Scientist: The surface our nanobody covers is a mostly helical patch, with an adjoining loop, on a DUF222 domain-containing protein from Geodermatophilaceae.

The target sequence is: MTQAPVPTGSVSHPELLAVYVNDHLAAAAGGIELVSRMIGVHRGTDREQPLRQLLDELREEKAAITGIAQALDFPVRQYKQVATWVAEKASRAKLNGHLLTRSPSSDLVEFEFLASAVRGKRSGFETLRIAATVDSRIDADLLDRLIRQANRQHDWVTEVRRDVAASVFGGDPSAPDSAADGGNGDDGGGDDSGAGDRQG

The starting binder is: EVQLVESGGGLVQPGGSLRLSCAASGYTFSLFVVGWYRQAPGKGREFVAAIPNNGSTSYADSVKGRFTISRDNSKNTVYLQMNSLRAEDTAVYYCAAGDGTDDDWDYWGQGTQVTVSS

Predicted complex (target, then binder):
């Protein structure tokens, strides 16, 4: 009968891991606040429901990591004021109560920040997944699921980011240097003279 | 979208028992801390009990020994078993779910009425 390997140790440097986990919880709170604000901005559009789903997933993830911190007996810090500050920075709102008017690029900046944040939190899940190989208080299967969820989230965020970039900056008439773009594929300007084979 | 739906409220005599359920739809909430709050007419919302995803349950002093919170993650449901009910337990009972770190709850139910009366 073969015994399955079961972690029997404890993570090295638990005090460093506690700081690491709490920093990721602070970032998670900021992401939740940012997405909450983005739902308002995108209300009534095709982006609203995916953003609401993302919000639910981010809340679940924060709860999961909080549970891991508690299982490891780490203190968990209060993040409300930090989360507000992070969300305001991501949306390019000024601190000190000076609110910037949204520009055509505000959506782009927010989705870029969100894409980066999703990759950063995935790294956090991966770090904890490594810790789970030595400390059975950390639920490895949960982390595998959260890593897959983060990959799906990143795929969607980057798809929307690309759509936003095209909406804000795309559609420029061809300049000579963008003639490769205007002649995409084969630079088909010469091919339009295909009627030349009939003329002469 | 996560929604919480309470059920099991009703009218019961003093000394009786009632079992409340809180079911989530949309997502499993096995990773959340789930809490029960109650609000009597003219009073603020009061903590009753909480069950974390991994850790000890907690209870308000006024219900210790009479109420038991439990969860069945396979049914995505949390229960509040209420025994030895008293008139002062009369309230609307609300289910809430969150991560337990900020004292803010991410999701709230609409509430279910419990009335303890002769």
């Amino acid at each position: 009968m073969t015994q399955a390997p079961v972690p029997t140790g404890s993570v090295s440097h638990p005090e460093l891991l506690a700081v690491y986990v709490n920093d990721h919880l602070a970032a998670a709170a900021g992401g939740i606040e940012l997405v909450s604000r983005m739902i308002g901005v995108h209300r009534g559009t095709d982006r609203e429901q995916p953003l609401r789903q993302l919000l639910d997933e981010l809340r679940e993830e924060k709860a999961a990591i909080t549970g891991i911190a508690q299982a490891l007996d780490f203190p968990v810090r209060q993040y409300k004021q930090v989360a507000t500050w992070v969300a305001e920075k991501a949306s390019r709102a000024k601190l000190n109560g000076h609110l910037l008017t949204r520009s055509p690029s505000s959506d782009l900046v927010e989705f870029e920040f969100l894409a980066s944040a999703v990759r950063g939190k995935r790294s956090g899940f991966e770090t904890l997944r490594i810790a789970a190989t030595v400390d059975s208080r950390i639920d490895a299967d949960l982390l595998d699921r959260l890593i897959r969820q983060a990959n799906r989230q990143h795929d969607w965020v980057t798809e929307v980011r690309r759509d936003v970039a095209a909406s804000v900056f795309g559609g420029d008439p061809s300049a000579p240097d963008s003639a490769a773009d205007g002649g995409n594929g084969d630079d088909g300007g010469g091919d339009d003279s295909g009627a030349g084979d009939r003329q002469g | 979208e996560v929604q919480l739906v309470e059920s099991g409220g009703g009218l019961v005599q003093p000394g009786g028992s009632l079992r409340l359920s809180c079911a989530a739809s949309g997502y499993t909430f096995s990773l959340f801390v789930v809490g029960w709050y109650r609000q009597a007419p003219g009073k603020g919302r009061e903590f009753v009990a909480a069950i974390p995803n991994n850790g000890s349950t907690s209870y308000a002093d006024s219900v210790k020994g009479r109420f038991t919170i439990s969860r069945d993650n396979s049914k995505n449901t949390v229960y509040l078993q209420m025994n030895s009910l008293r008139a002062e337990d009369t309230a609307v009972y609300y289910c809430a779910a969150g991560d337990g770190t900020d004292d803010d709850w991410d999701y709230w139910g609409q509430g279910t009425q419990v009335t303890v009366s002769s």

How do they meet?

Colleague: The structures and the effects of replacements are all inferred from computed models, not measured. The binder's CDR1 lies against target D56, E57, E60 and A63, while its acidic CDR3 pairs with target R59, K62 and K80. Each candidate is built on, and compared with, the reference, meaning the best design so far.

Scientist: What happens with F to V at position 32 and D to N at position 106 of the binder?

Colleague: The pair is predicted to be strongly deleterious. In the reference, binder F32 rests on target R59, E60 and A63, and binder D106 forms a salt bridge with R59. A smaller side chain and a lost charge could both matter, but the candidate has no reliable pose to inspect.

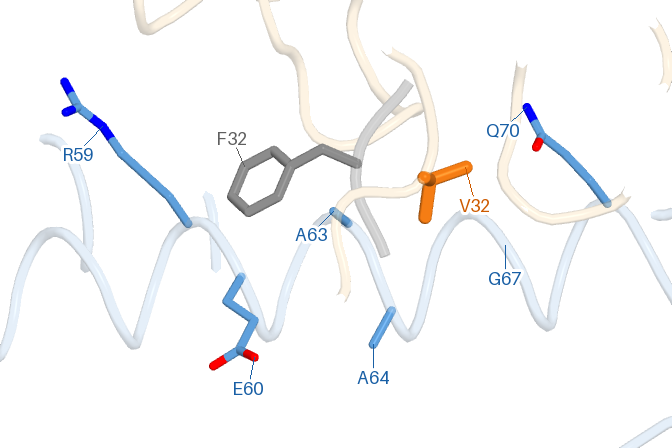
F to V at position 32, overlaid on the reference pose near target R59, E60 and A63, with the old side chain gray, the new orange and target residues blue. Each close-up shows one of several predicted models, with close polar atoms joined by dashes; the text counts only contacts that most of the models share.

Scientist: And D to A at position 99 with G to A at position 100?

Colleague: That is predicted to be neutral, so the reference stands. Binder position 99 loses its salt bridge to target K62 but still touches A63, while the new A100 grazes target Q70. The bridge seems dispensable in this setting.

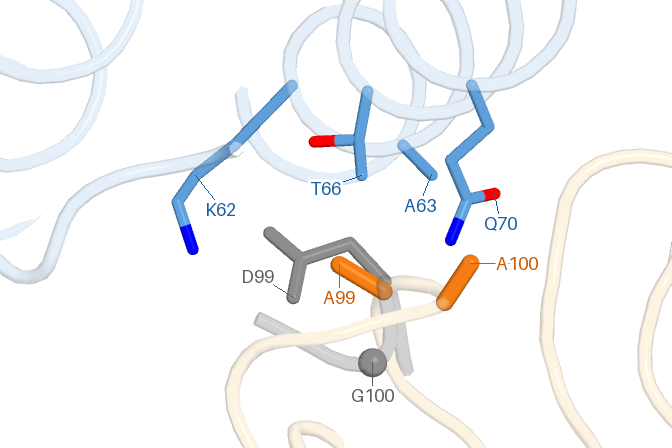
D to A at position 99 and G to A at position 100, beside target K62, A63, T66 and Q70.

Scientist: How about Y to D at position 27, N to L at position 53 and D to Y at position 99?

Colleague: This candidate is predicted to bind far more weakly, and cannot be placed with confidence. Binder Y27 lies on target D56 and E57, where an aspartate might be repelled. Binder N53 only brushes target G67, and tyrosine at 99 may crowd target K62 and A63. Their effects cannot be separated.

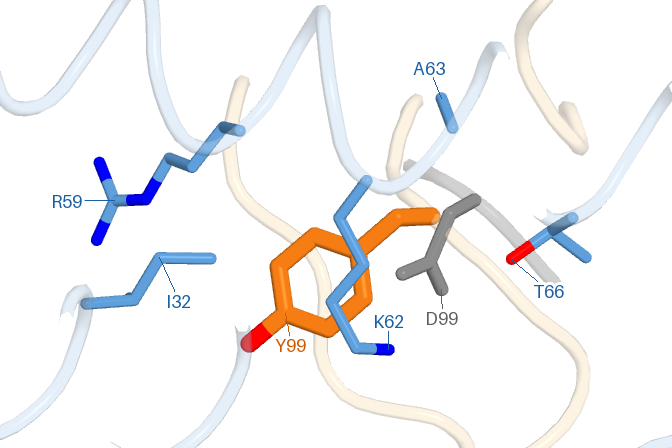
D to Y at position 99, near target R59, K62, A63 and T66.

Scientist: What about D to A at position 99 with T to Y at position 101?

Colleague: It is predicted to be beneficial, and becomes the reference. Binder T101's hydrogen bond to target K62 goes, but Y101 lies across target T66, Q70 and V76 and hydrogen bonds to V76's backbone. Binder A99 touches target A63 and T66. As the pose shifts, binder E1 pairs with target R52 and binder Y107 hydrogen bonds to target R59, while binder Y27 stops packing against target E57. The ring's broader coverage may help, though it is never tested alone.

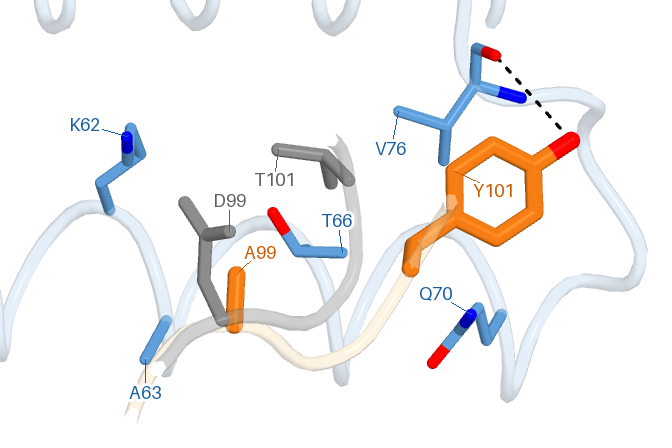
T to Y at position 101 and D to A at position 99, with target K62, A63, T66, Q70 and V76.

Scientist: What comes of V to M at position 34, P to G at position 52 and G to A at position 100?

Colleague: The candidate is predicted to bind more tightly, so all three carry forward. Binder positions 34 and 52 make no lasting target contact before or after, whereas A100 gains a backbone hydrogen bond to target T66. The pose moves again: binder T28 now hydrogen bonds to target E60, and binder A99 trades target T66 for K62. Binder E1 loses its salt bridge, and binder F32 leaves target R59. Altered loop shape could explain the gain, with no single replacement taking credit.

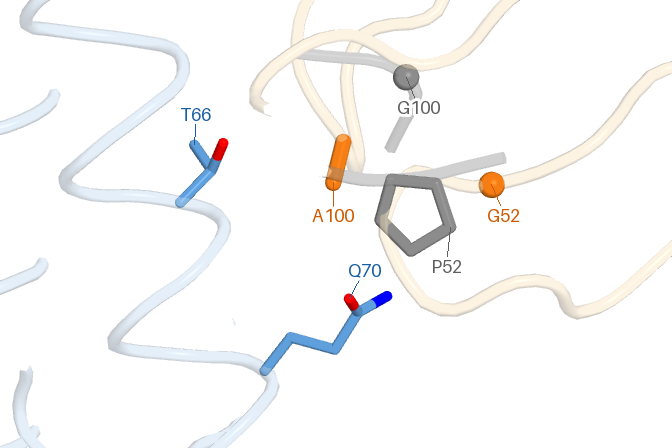
G to A at position 100 and P to G at position 52, with target T66 and Q70.

Scientist: And N to I at position 53 with D to T at position 104?

Colleague: Much weaker binding is predicted, with no dependable pose. Binder N53 only skims target G67 and Q70, but binder D104 forms a salt bridge with target K80. Uncharged threonine cannot keep that bridge, which may contribute.

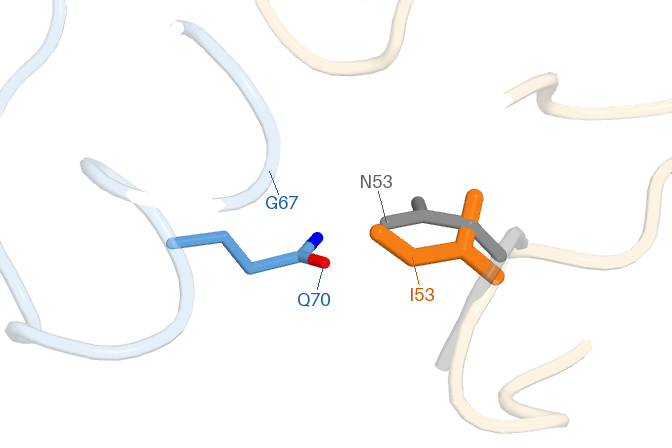
N to I at position 53, overlaid on the reference pose near target G67 and Q70.

Scientist: How does T to V at position 28 fare with D to I at position 106?

Colleague: They are predicted to be strongly deleterious, leaving the pose uncertain. Valine lacks the hydroxyl that binder T28 offers target E60, and isoleucine lacks the charge that binder D106 offers target R59. Either loss could be responsible.

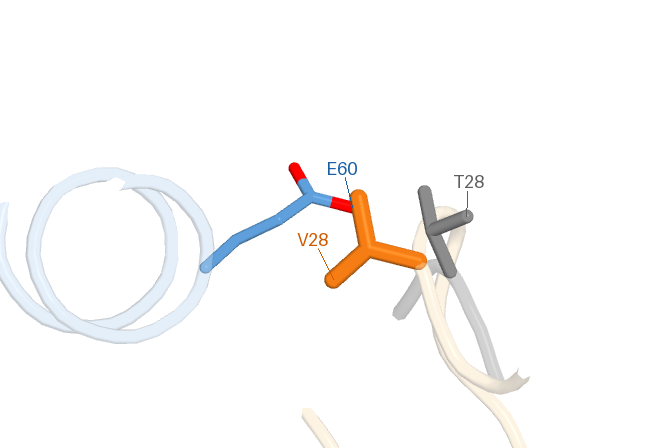
T to V at position 28, overlaid on the reference pose beside target E60.

Scientist: What about T to S at position 28 and L to V at position 31?

Colleague: This one is predicted to bind more weakly. Serine keeps a hydroxyl yet loses steady contact with target E60. Binder V31 still touches target E60, A64 and L142, as leucine does, and a shifted pose returns binder F32 to target R59. Perhaps threonine's methyl helps orient its hydroxyl, or valine fills the space less well.

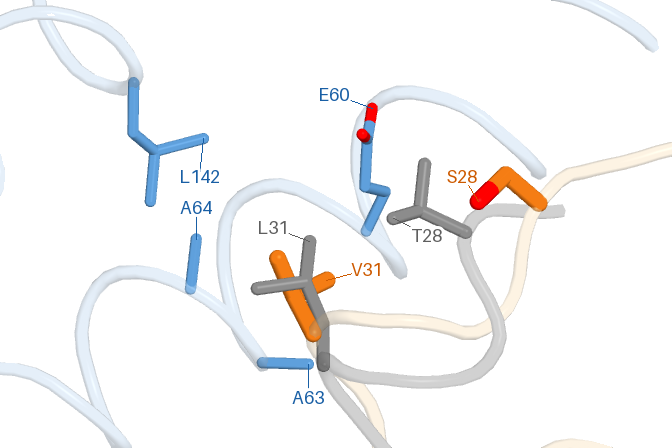
L to V at position 31 and T to S at position 28, with target E60, A63, A64 and L142.

Scientist: And L to F at position 31 with Y to S at position 101?

Colleague: The predicted effect is strongly deleterious. Binder F31 exchanges target E60 for A63, and binder S101 contacts target T66 instead of Q70 and V76. The shifted binder gains contacts with target Q70, W85 and V86 elsewhere, but loses the hydrogen bonds from its T28 and A100. The new contacts apparently do not compensate.

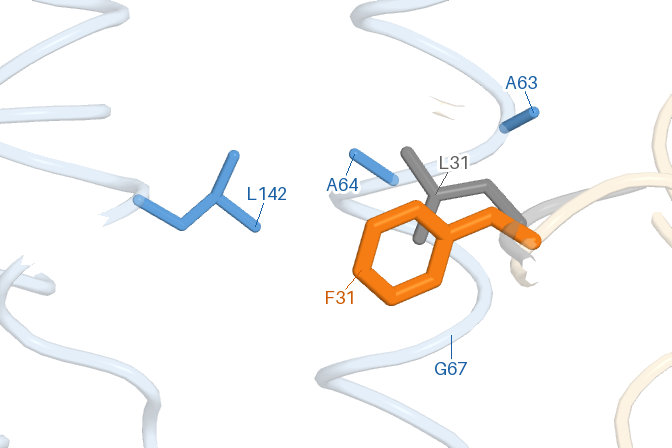
L to F at position 31, with the old binder overlaid on the new pose near target A63, A64, G67 and L142.

Scientist: What follows from T to V at position 28 with N to D at position 53?

Colleague: It is predicted to bind far more weakly, with no settled pose. Valine again removes the hydroxyl facing target E60, a plausible cause. Binder N53's faint contacts say little about what a charge there does.

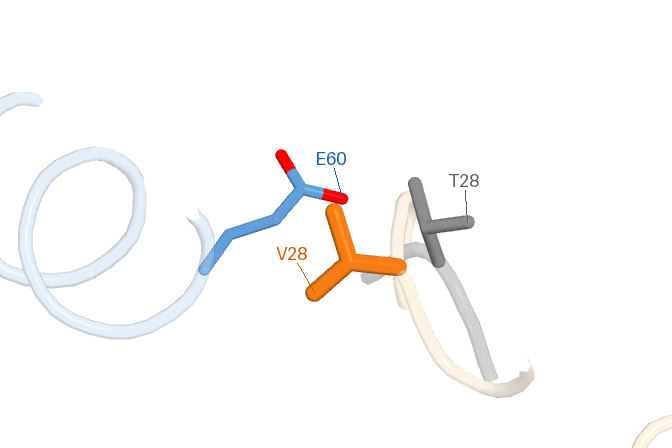
T to V at position 28, superimposed on the reference pose with target E60.

Scientist: How about L to I at position 31, D to N at position 106 and Y to L at position 107?

Colleague: Together they are predicted to be highly deleterious, and no trustworthy pose emerges. Binder D106 and Y107 both lie against target R59, and Y107 hydrogen bonds to target D56. Losing the charge and the phenol probably weakens that region, while isoleucine reshapes the side chain facing target L142.

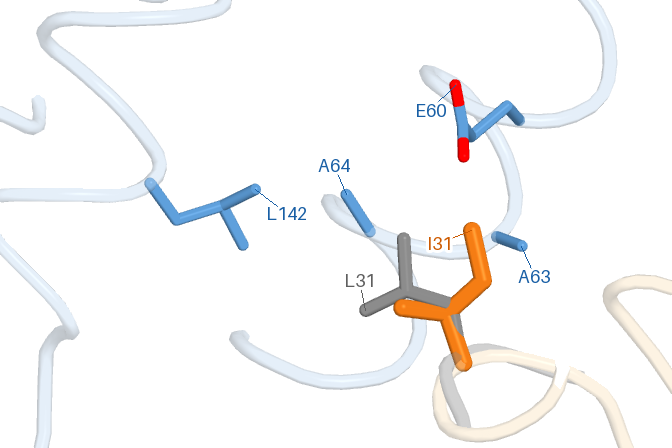
L to I at position 31, overlaid on the reference pose near target E60, A63, A64 and L142.

Scientist: And L to Y at position 31 with D to W at position 106?

Colleague: Binding is predicted to be much weaker, with the placement unresolved. Tyrosine may be too large for binder L31's site on target E60, A64 and L142, and tryptophan cannot form a salt bridge with target R59.

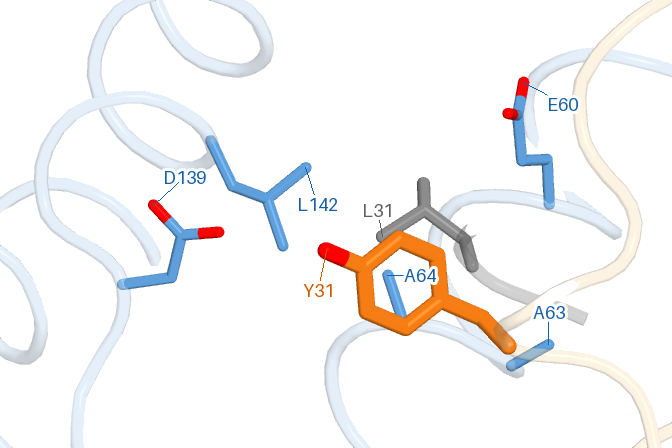
L to Y at position 31, among target E60, A63, A64, D139 and L142.

Scientist: What of T to K at position 28, F to L at position 32 and D to L at position 102?

Colleague: These are predicted to be strongly deleterious, without a reliable pose. In the reference, binder D102 pairs with target K62 and hydrogen bonds to target Y79, and leucine's side chain can do neither. Lysine could in principle pair with target E60, but replacing binder T28 and F32 may disturb the close fit around it.

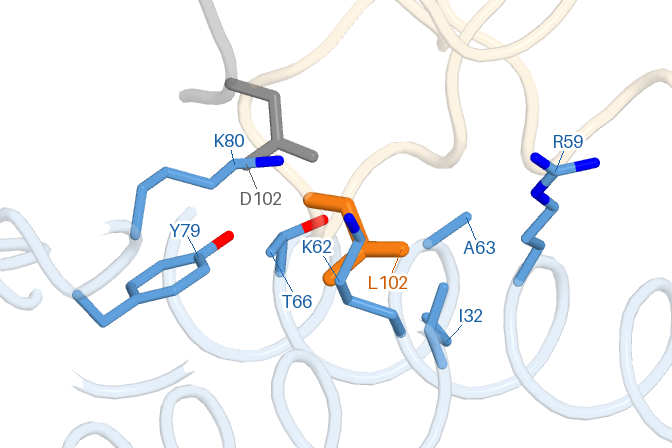
D to L at position 102, overlaid on the reference pose near target K62, Y79 and K80.

Scientist: And L to K at position 31 with Y to A at position 107?

Colleague: The candidate is predicted to bind far more weakly, and its pose is unclear. Lysine would bring charge toward nonpolar target A64 and L142, while alanine removes the ring and hydroxyl that meet target R59 and D56. Both could be costly.

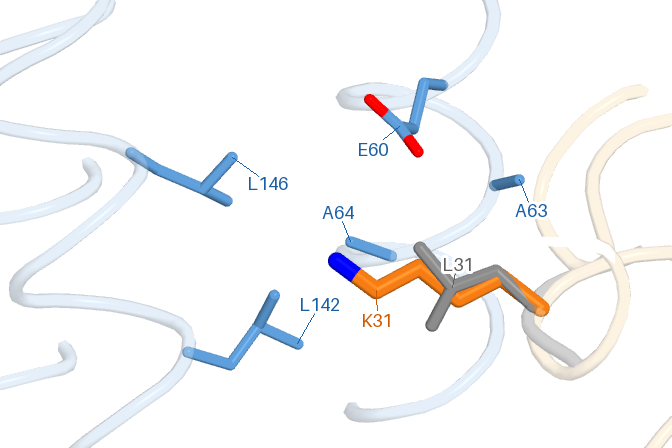
L to K at position 31, overlaid on the reference pose near target E60, A64, L142 and L146.

Scientist: What about L to M at position 31 with D to E at position 104?

Colleague: They are predicted to be strongly deleterious, with no convincing pose. Methionine stays hydrophobic for target A64 and L142, and glutamate stays negative for target K80, so the contacts don't explain this. Side-chain length may matter.

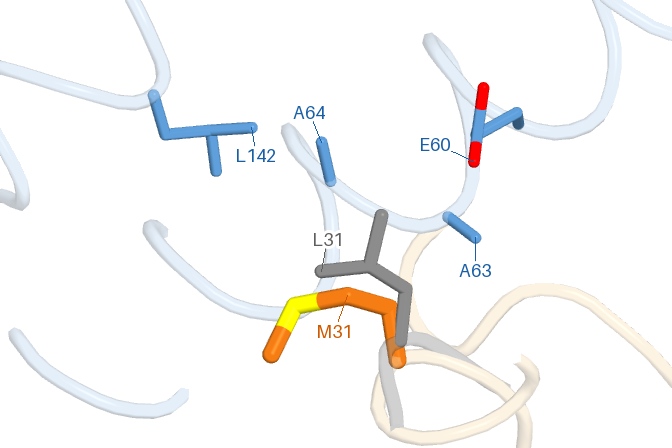
L to M at position 31, overlaid on the reference pose near target E60, A63, A64 and L142.

Scientist: Which design comes out best overall?

Colleague: The one carrying V to M at position 34, P to G at position 52, D to A at position 99, G to A at position 100 and T to Y at position 101. It is predicted to bind far more tightly than the start, with moderate confidence in the modelled interface.

Its sequence is: EVQLVESGGGLVQPGGSLRLSCAASGYTFSLFVMGWYRQAPGKGREFVAAIGNNGSTSYADSVKGRFTISRDNSKNTVYLQMNSLRAEDTAVYYCAAGAAYDDDWDYWGQGTQVTVSS

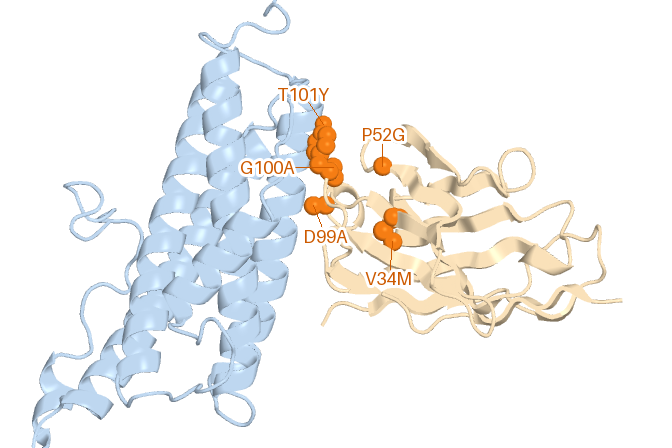
The final complex, with the target pale blue, the binder pale orange and side chains that differ from the start as orange spheres.

Scientist: So what does this target want from a binder?

Colleague: The predictions favor a CDR1 with T28 hydrogen bonding to target E60, L31 against target A64 and L142, and F32 over target A63. In CDR3 they favor small alanines at 99 and 100 along the helix, and aromatic Y101 on target Q70 and V76. Binder aspartates at 102, 104 and 106 meet target K62, K80 and R59 respectively, and binder Y107 bonds to target D56.

Because the replacements come in groups, each preference is an inference. With that caution, the predictions argue against removing those aspartates or the hydroxyl at 28, shrinking the aromatic residues, or exchanging L31, even for a similar side chain.